The target, a Streptococcus type IV toxin-antitoxin system AbiEi family antitoxin domain-containing protein: MNDKQEIVNRIENFESNQVFIANDFFEIVGYETVRSTLNRLVKDKKVTRILKGIYYKPKYIELIGEYAMASVDEVADAIARKYNWTIAPSGNTALNLLGLSTQVPAKWIYISDGRYASFNVGKARIEFKHRNNGDISNMSTLTAMVIQSVKAMGKENITSQQIDYLRKKLSEEEKSTLLAEGKTTSVWVYSIIKKISEV

The starting minibinder, 89 residues long: SREDRYPSEEQRKLLFKKFEELLEEFKEEFSKIKDKEEREKLIEKYEEKIRELVEELLKGKSRLFANSFLQELLRLFRKYAKIEEKKKQ

Computed backbone of the complex, before any changes:
């Protein structure tokens, strides 16, 4: 089996709606073979190029007559992997992903230890805003996202219902991680983290 | 690692298979109901079934991914419900 056929076989085994990057195949074959193979698969409509170097295997739902869209979070993760960035959702994006808001944002905002960048993915826009490493790189994505959600809710507007929701949703292990990693955030944010982490 | 955060190919296949089975079950029940409030309750019932499906099959995976995936399945289901509602008019 040649290298090109091995990549094709692996992509054919991907379940539909999976996001991947060219870098996922570099341990199998060299860069030029990966690039040429993916270009051909895009031309043959076997995969969709979302952005340069980032691909999606489309999933058609016949009962509905529509394609399942790629997960915006998985696309953001793919961008982060391509550029070697650490990211976390911020603002209303963080609230939506934690289930604190039902509004689907038109703009998906992430904090990043990389440069400012913006990408259009279908009708959605993904935006990365630079933050220093102390706000991201020494904590899990979950901790950073909870901190960003607490900031987005606002010191004067956060409710006990929002706190109770997170307390019930997070596992004991996740709460322990929040308490350990969140010590570097502001005093008022950390006081909310302590309330979220109560048993 | 990335494999710990996102579902495997087989888990994705199972998710979509189970989701499509729920759509077929919904279609059968929905076709038998004429009352608008009963139809809305059926829609809510199946939204909860979809939520339970995602919680069960994505147990231990990234909460970010699981919630994003759930929102897409709910979007698709709501569109399907509207398609089925038009067939009765």
């Amino acid at each position: 089996m040649n290298d090109k056929q091995e990549i094709v076989n692996r992509i054919e085994n991907f379940e539909s709606n999976q996001v991947f990057i060219a870098n996922d195949f570099f341990e199998i074959v060299g860069y030029e073979t990966v690039r040429s193979t993916l270009n051909r698969l895009v031309k043959d409509k076997k995969v969709t190029r979302i952005l340069k170097g980032i691909y999606y295997k489309p999933k058609y739902i016949e009962l509905i007559g529509e394609y399942a869209m790629a997960s915006v979070d998985e696309v953001a993760d793919a961008i982060a992997r391509k550029y070697n960035w650490t990211i976390a959702p911020s603002g209303n994006t963080a609230l939506n992903l934690l289930g604190l808001s039902t509004q689907v944002p038109a703009k998906w905002i992430y904090i990043s230890d990389g440069r400012y960048a913006s990408f259009n993915v279908g009708k959605a826009r993904i935006e990365f805003k630079h933050r220093n490493n102390g706000d991201i790189s020494n904590m899990s994505t979950l901790t950073a996202m909870v901190i960003q959600s607490v900031k987005a809710m606002g010191k004067e507007n956060i409710t006990s219902q929002q706190i109770d929701y997170l307390r019930k949703k997070l596992s004991e292990e996740e709460k322990s991680t929040l308490l350990a990693e969140g010590k570097t955030t502001s005093v008022w944010v950390y006081s909310i983290i302590k309330k979220i982490s109560e048993v | 690692s990335r494999e710990d955060r996102y579902p495997s190919e087989e888990q994705r296949k199972l998710l979509f298979k189970k989701f499509e089975e729920l759509l077929e079950e919904f279609k059968e029940e929905f076709s038998k109901i004429k009352d608008k409030e009963e139809r809305e309750k059926l829609i809510e019932k199946y939204e909860e079934k979809i939520r339970e499906l995602v919680e069960e099959l994505l147990k231990g995976k990234s909460r970010l991914f699981a919630n994003s995936f759930l929102q897409e399945l709910l979007r698709l289901f709501r569109k399907y419900a509207k398609i089925e509602e038009k067939k009765k008019q």

The target's site includes a hydrophobic patch (Ile61, Leu63, Ile64, Ala68), an acidic stretch (Asp73, Glu74, Asp77) and surfaces around Glu15 and Leu97. The binder meets it with its opening loop and its first and third helices. Every structure and outcome here is computed, not measured.

Would you expect arginine in place of the binder's Lys79 to destabilise the complex? No, predicted stability stays about the same. Either cationic side chain reaches from the third helix to lie against target Ile64 and pair with Glu66. The starting design remains the current lead.

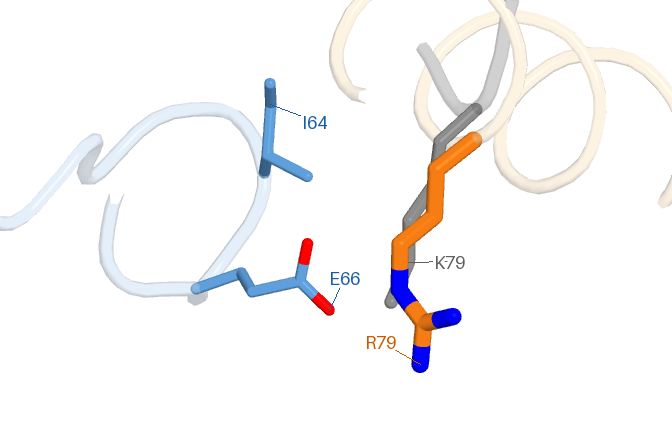
Arginine in place of Lys79 beside target Ile64 and Glu66, with the old side chain gray, the new orange and target residues blue. Only one of the repeated predictions is pictured each time, with dashes for its possible hydrogen bonds; the text follows the consensus of the predictions, so the two can differ.

Do phenylalanine in place of Arg12 and lysine in place of Arg63 make a better or a worse binder? A far worse one, by prediction. In the first helix, Phe12 still touches target Glu15 but loses arginine's contact with Gln18, hydrogen bond to Asn17 and salt bridge to Glu74. In the third, Lys63 keeps the bridge to target Glu174 but loses a hydrogen bond to the Lys169 backbone. Either substitution may contribute.

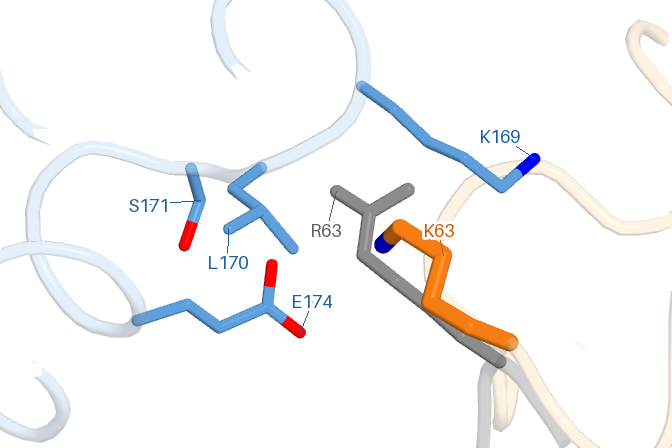
Lysine in place of Arg63, near target Lys169 and Glu174.

Are phenylalanine in place of Lys13 and valine in place of Phe16 favourable or unfavourable for binding? Strongly unfavourable, as modelled. Position 13 touches target Glu15 either way. Phe16 spans target Asn17, Lys59, Ile61 and Ala68, whereas the smaller valine reaches only Lys59, suggesting that this first-helix position needs bulk.

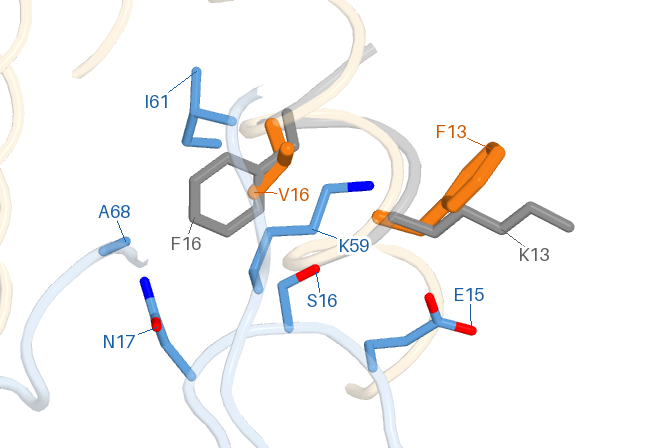
Phenylalanine in place of Lys13 and valine in place of Phe16, near target Glu15, Asn17, Lys59, Ile61 and Ala68.

How does isoleucine in place of Leu76 affect affinity? Predicted affinity decreases. This third-helix residue keeps target Ile64 but trades Ala68 for Ile61, while binder Phe16 and Leu23 lose touch with target Ala68 and Ile64 respectively. Branching closer to the backbone probably disturbs the shared hydrophobic packing.

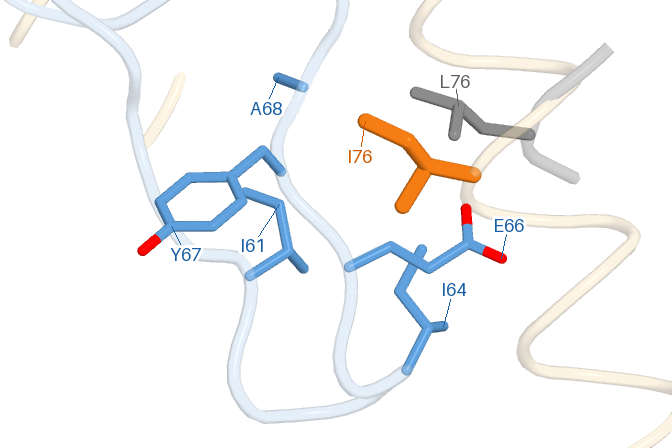
Isoleucine in place of Leu76, near target Ile61, Ile64 and Ala68.

Should you expect glycine in place of Arg2, with isoleucine in place of Leu76, to boost binding? No, expect a decline. In the opening loop, glycine gives up salt bridges to target Glu74 and Asp77 and a hydrogen bond to the Val19 backbone. Binder Ile76 shifts as before, which may be enough to explain the result.

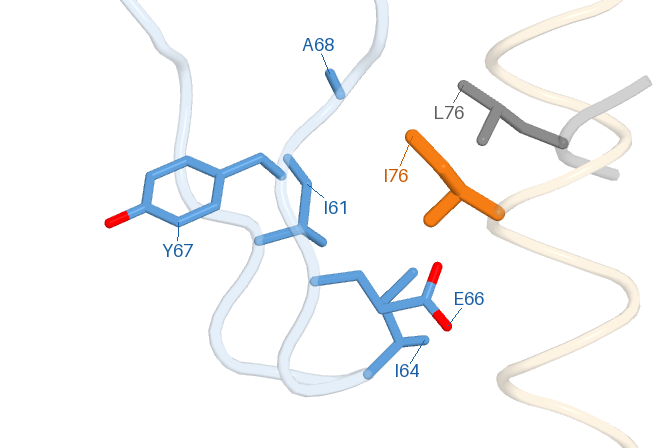
Isoleucine in place of Leu76 in this candidate, beside target Ile61, Ile64 and Ala68.

Do histidine in place of Arg12 and glutamine in place of Glu72 impair binding? Yes, predicted binding is severely impaired. In the current lead, Arg12 pairs with target Glu74, and third-helix Glu72 hydrogen-bonds to the target's Met69 backbone. Shorter, mostly neutral histidine may replace arginine poorly, but this candidate's placement is too uncertain for contacts to explain the result.

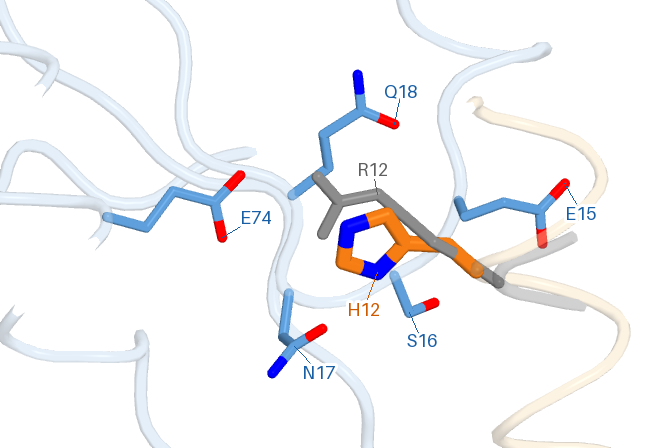
Histidine in place of Arg12, with target Glu15, Asn17, Gln18 and Glu74.

Would you expect leucine in place of Glu20 to destabilise the complex? No, computed stability is about unchanged. The first helix exchanges a salt bridge to target Lys59 for glancing contact with Ile61 and Leu63, so that bridge seems dispensable.

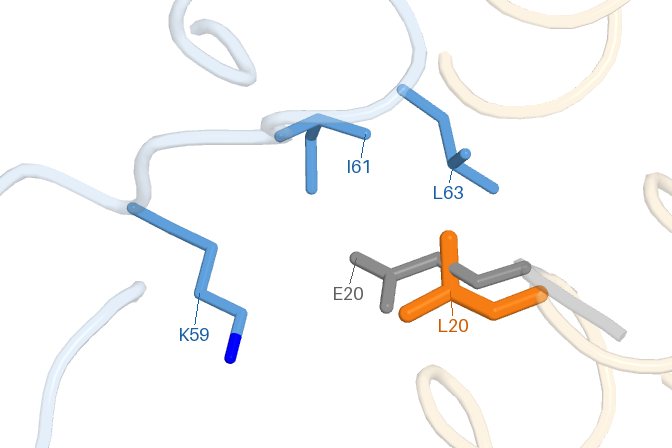
Leucine in place of Glu20, near target Lys59, Ile61 and Leu63.

Is the binder better or worse with alanine in place of Lys13 and asparagine in place of Phe65? Neither; it is predicted to stay comparable. Their respective contacts with target Glu15 and Ser71 become faint, while binder Arg5 and Tyr6 gain polar contacts with target Asp73. Either the lost packing matters little or these gains offset it.

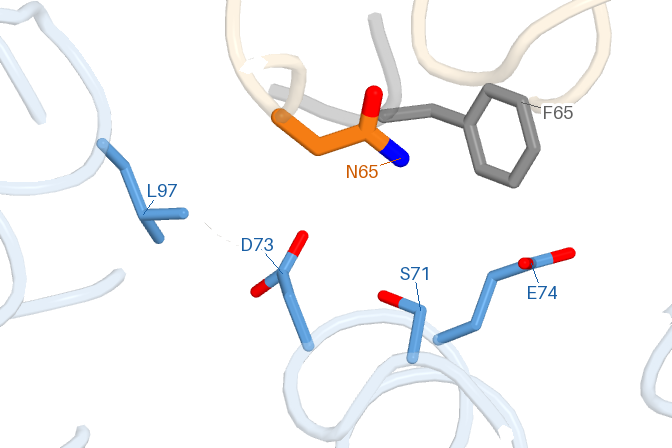
Asparagine in place of Phe65, near target Ser71, Asp73, Glu74 and Leu97.

Are methionine in place of Arg2 and glutamate in place of Arg75 favourable or unfavourable? The prediction is strongly unfavourable. Met2 loses arginine's salt bridges and only grazes target Arg81. On the third helix, Glu75 loses the bridge to target Glu66 and finds no stable partner. Reversing the charge beside that acid is a plausible cause, though it is not tested alone.

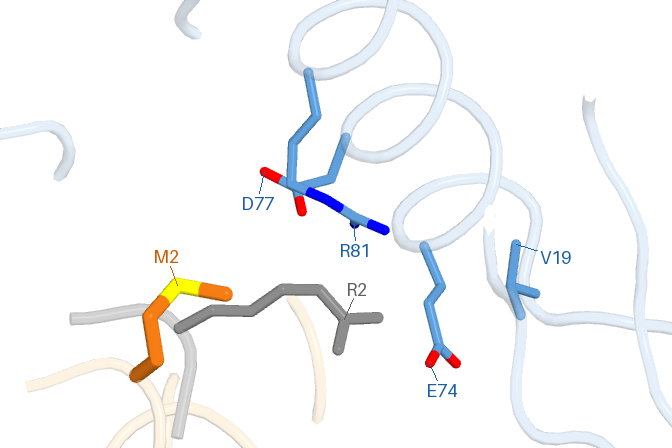
Methionine in place of Arg2, with target Val19, Glu74, Asp77 and Arg81.

What do histidine in place of Arg12 and arginine in place of Leu76 do to affinity? Predicted affinity falls sharply. No reliable arrangement emerges, so the new contacts are unknown. Losing Arg12's polar network could hurt, as could putting a charge where leucine meets target Ile64 and Ala68.

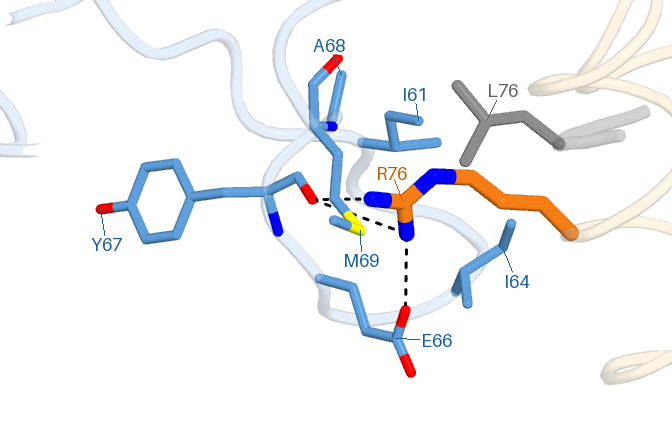
Arginine in place of Leu76, with target Ile61, Ile64 and Ala68.

Should you expect isoleucine in place of Arg63 to boost binding? Yes, a boost is predicted. Arginine's salt bridge to target Glu174 and hydrogen bond to the Lys169 backbone give way to packing against Leu98 and Lys169. Binder Asn67 gains a hydrogen bond to the target's Leu98 backbone, and binder Gln71 gains one to target Asn96. A compact hydrophobic side chain may seat the third helix better. This candidate becomes the current lead.

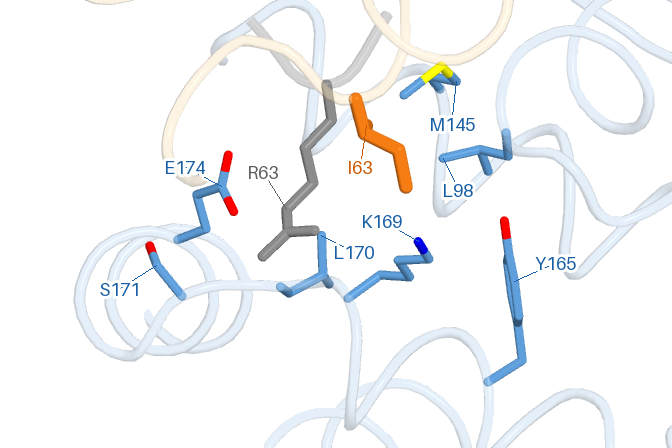
Isoleucine in place of Arg63, near target Leu98, Lys169 and Glu174.

Do serine in place of Phe16 and asparagine in place of Ile63 impair binding? Yes, modelled binding is far worse. Ser16 hydrogen-bonds to target Lys59 but loses the ring's packing against Asn17, Lys59 and Ile61. Binder Asn63 lets go of target Leu98 and Lys169. Both substitutions remove nonpolar surface, which probably explains the decline.

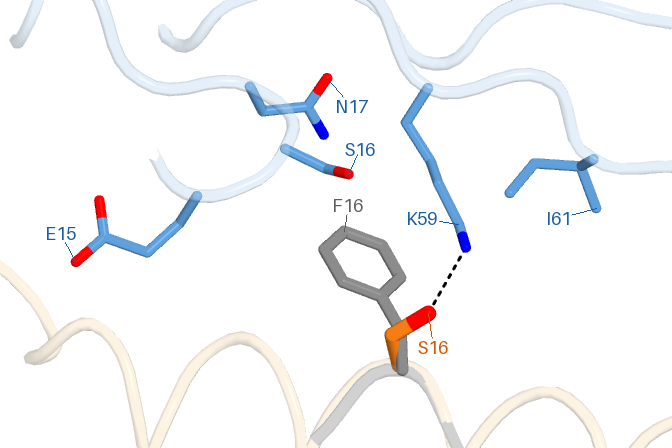
Serine in place of Phe16, near target Asn17, Lys59 and Ile61.

Would you expect asparagine in place of Glu9 and glutamate in place of Leu64 to destabilise the complex? No, the complex is predicted to be stabilised. Where Glu9 only rests against the target, first-helix Asn9 hydrogen-bonds to the backbone of target Asn13 and Glu15. Third-helix Glu64 keeps leucine's contacts with target Asp73, Leu97 and Met145, despite sharing Asp73's charge, and binder Ser68 gains a hydrogen bond to the target's Val72 backbone. The new bonds may outweigh the repulsion, but neither substitution can be credited alone. Both join the current lead.

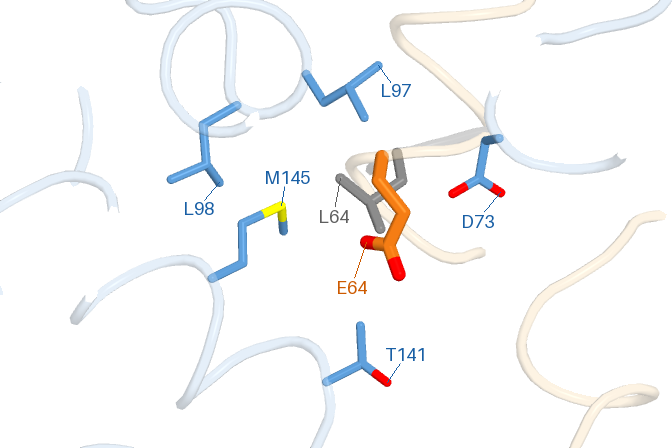
Glutamate in place of Leu64, near target Asp73, Leu97 and Met145.

Do aspartate in place of Arg2 and histidine in place of Lys79 make a better or a worse binder? Neither, by prediction, so the current lead stands. Asp2 loses the salt bridge to target Asp77 but also removes a positive charge beside target Arg81. His79 loses the bridge to target Glu66, merely brushing it and Ile64. Neither bridge appears essential.

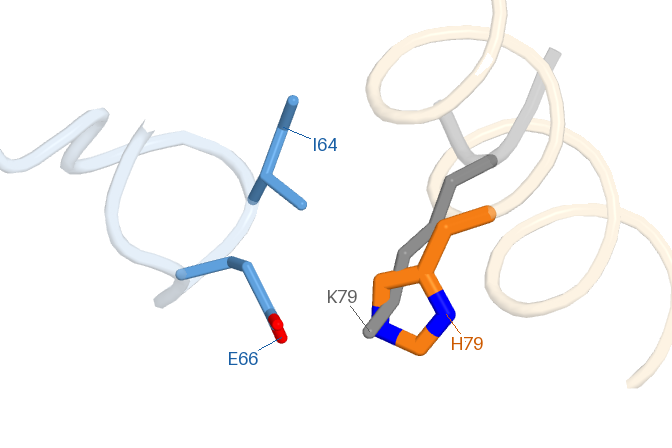
Histidine in place of Lys79, near target Ile64 and Glu66.

Is asparagine in place of Gln71 favourable or unfavourable for binding? It looks neutral in the prediction and is not kept. The shorter amide still hydrogen-bonds from the third helix to target Asn96, which probably explains the tolerance.

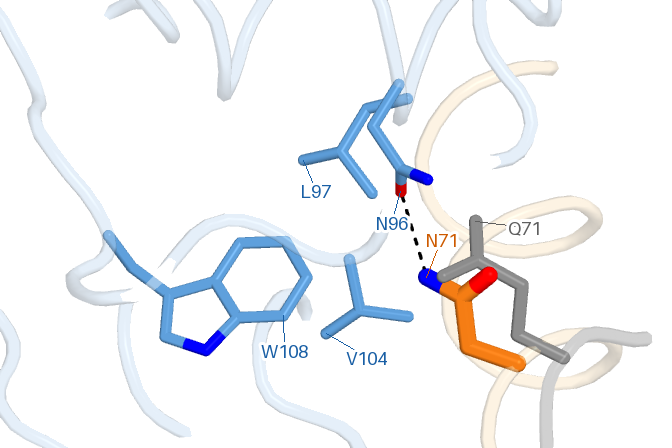
Asparagine in place of Gln71, near target Asn96, Leu97 and Trp108.

The best design, predicted to bind better than the start, carries Asn9, Ile63 and Glu64: SREDRYPSNEQRKLLFKKFEELLEEFKEEFSKIKDKEEREKLIEKYEEKIRELVEELLKGKSIEFANSFLQELLRLFRKYAKIEEKKKQ

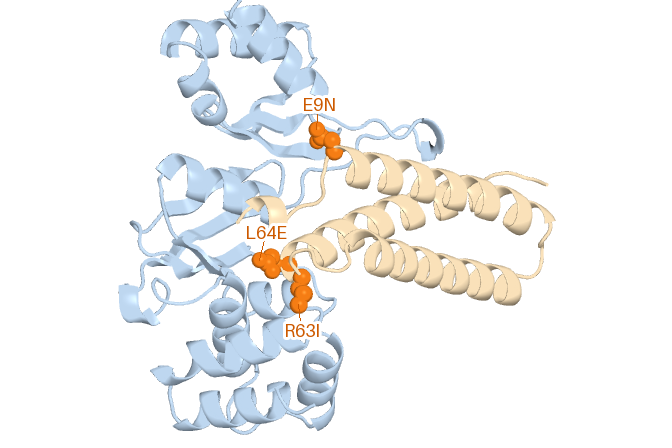
The final complex, with the target pale blue, the binder pale orange and side chains that differ from the start as orange spheres.

The predictions favour a binder that covers the target's hydrophobic patch with a large ring at position 16 and leucine at 76, and meets target Leu98 with isoleucine at 63. They also favour arginines at 12 and 75, facing target Glu74 and Glu66, and asparagine at 9 together with glutamate at 64. Of these preferences, only those at 63 and 76 rest on single substitutions. Binder positions 2, 13, 20, 65, 71 and 79 appear more forgiving. The changes to avoid are shrinking Phe16, reshaping or charging Leu76, stripping Arg12 of its polar partners and reversing the charge of Arg75.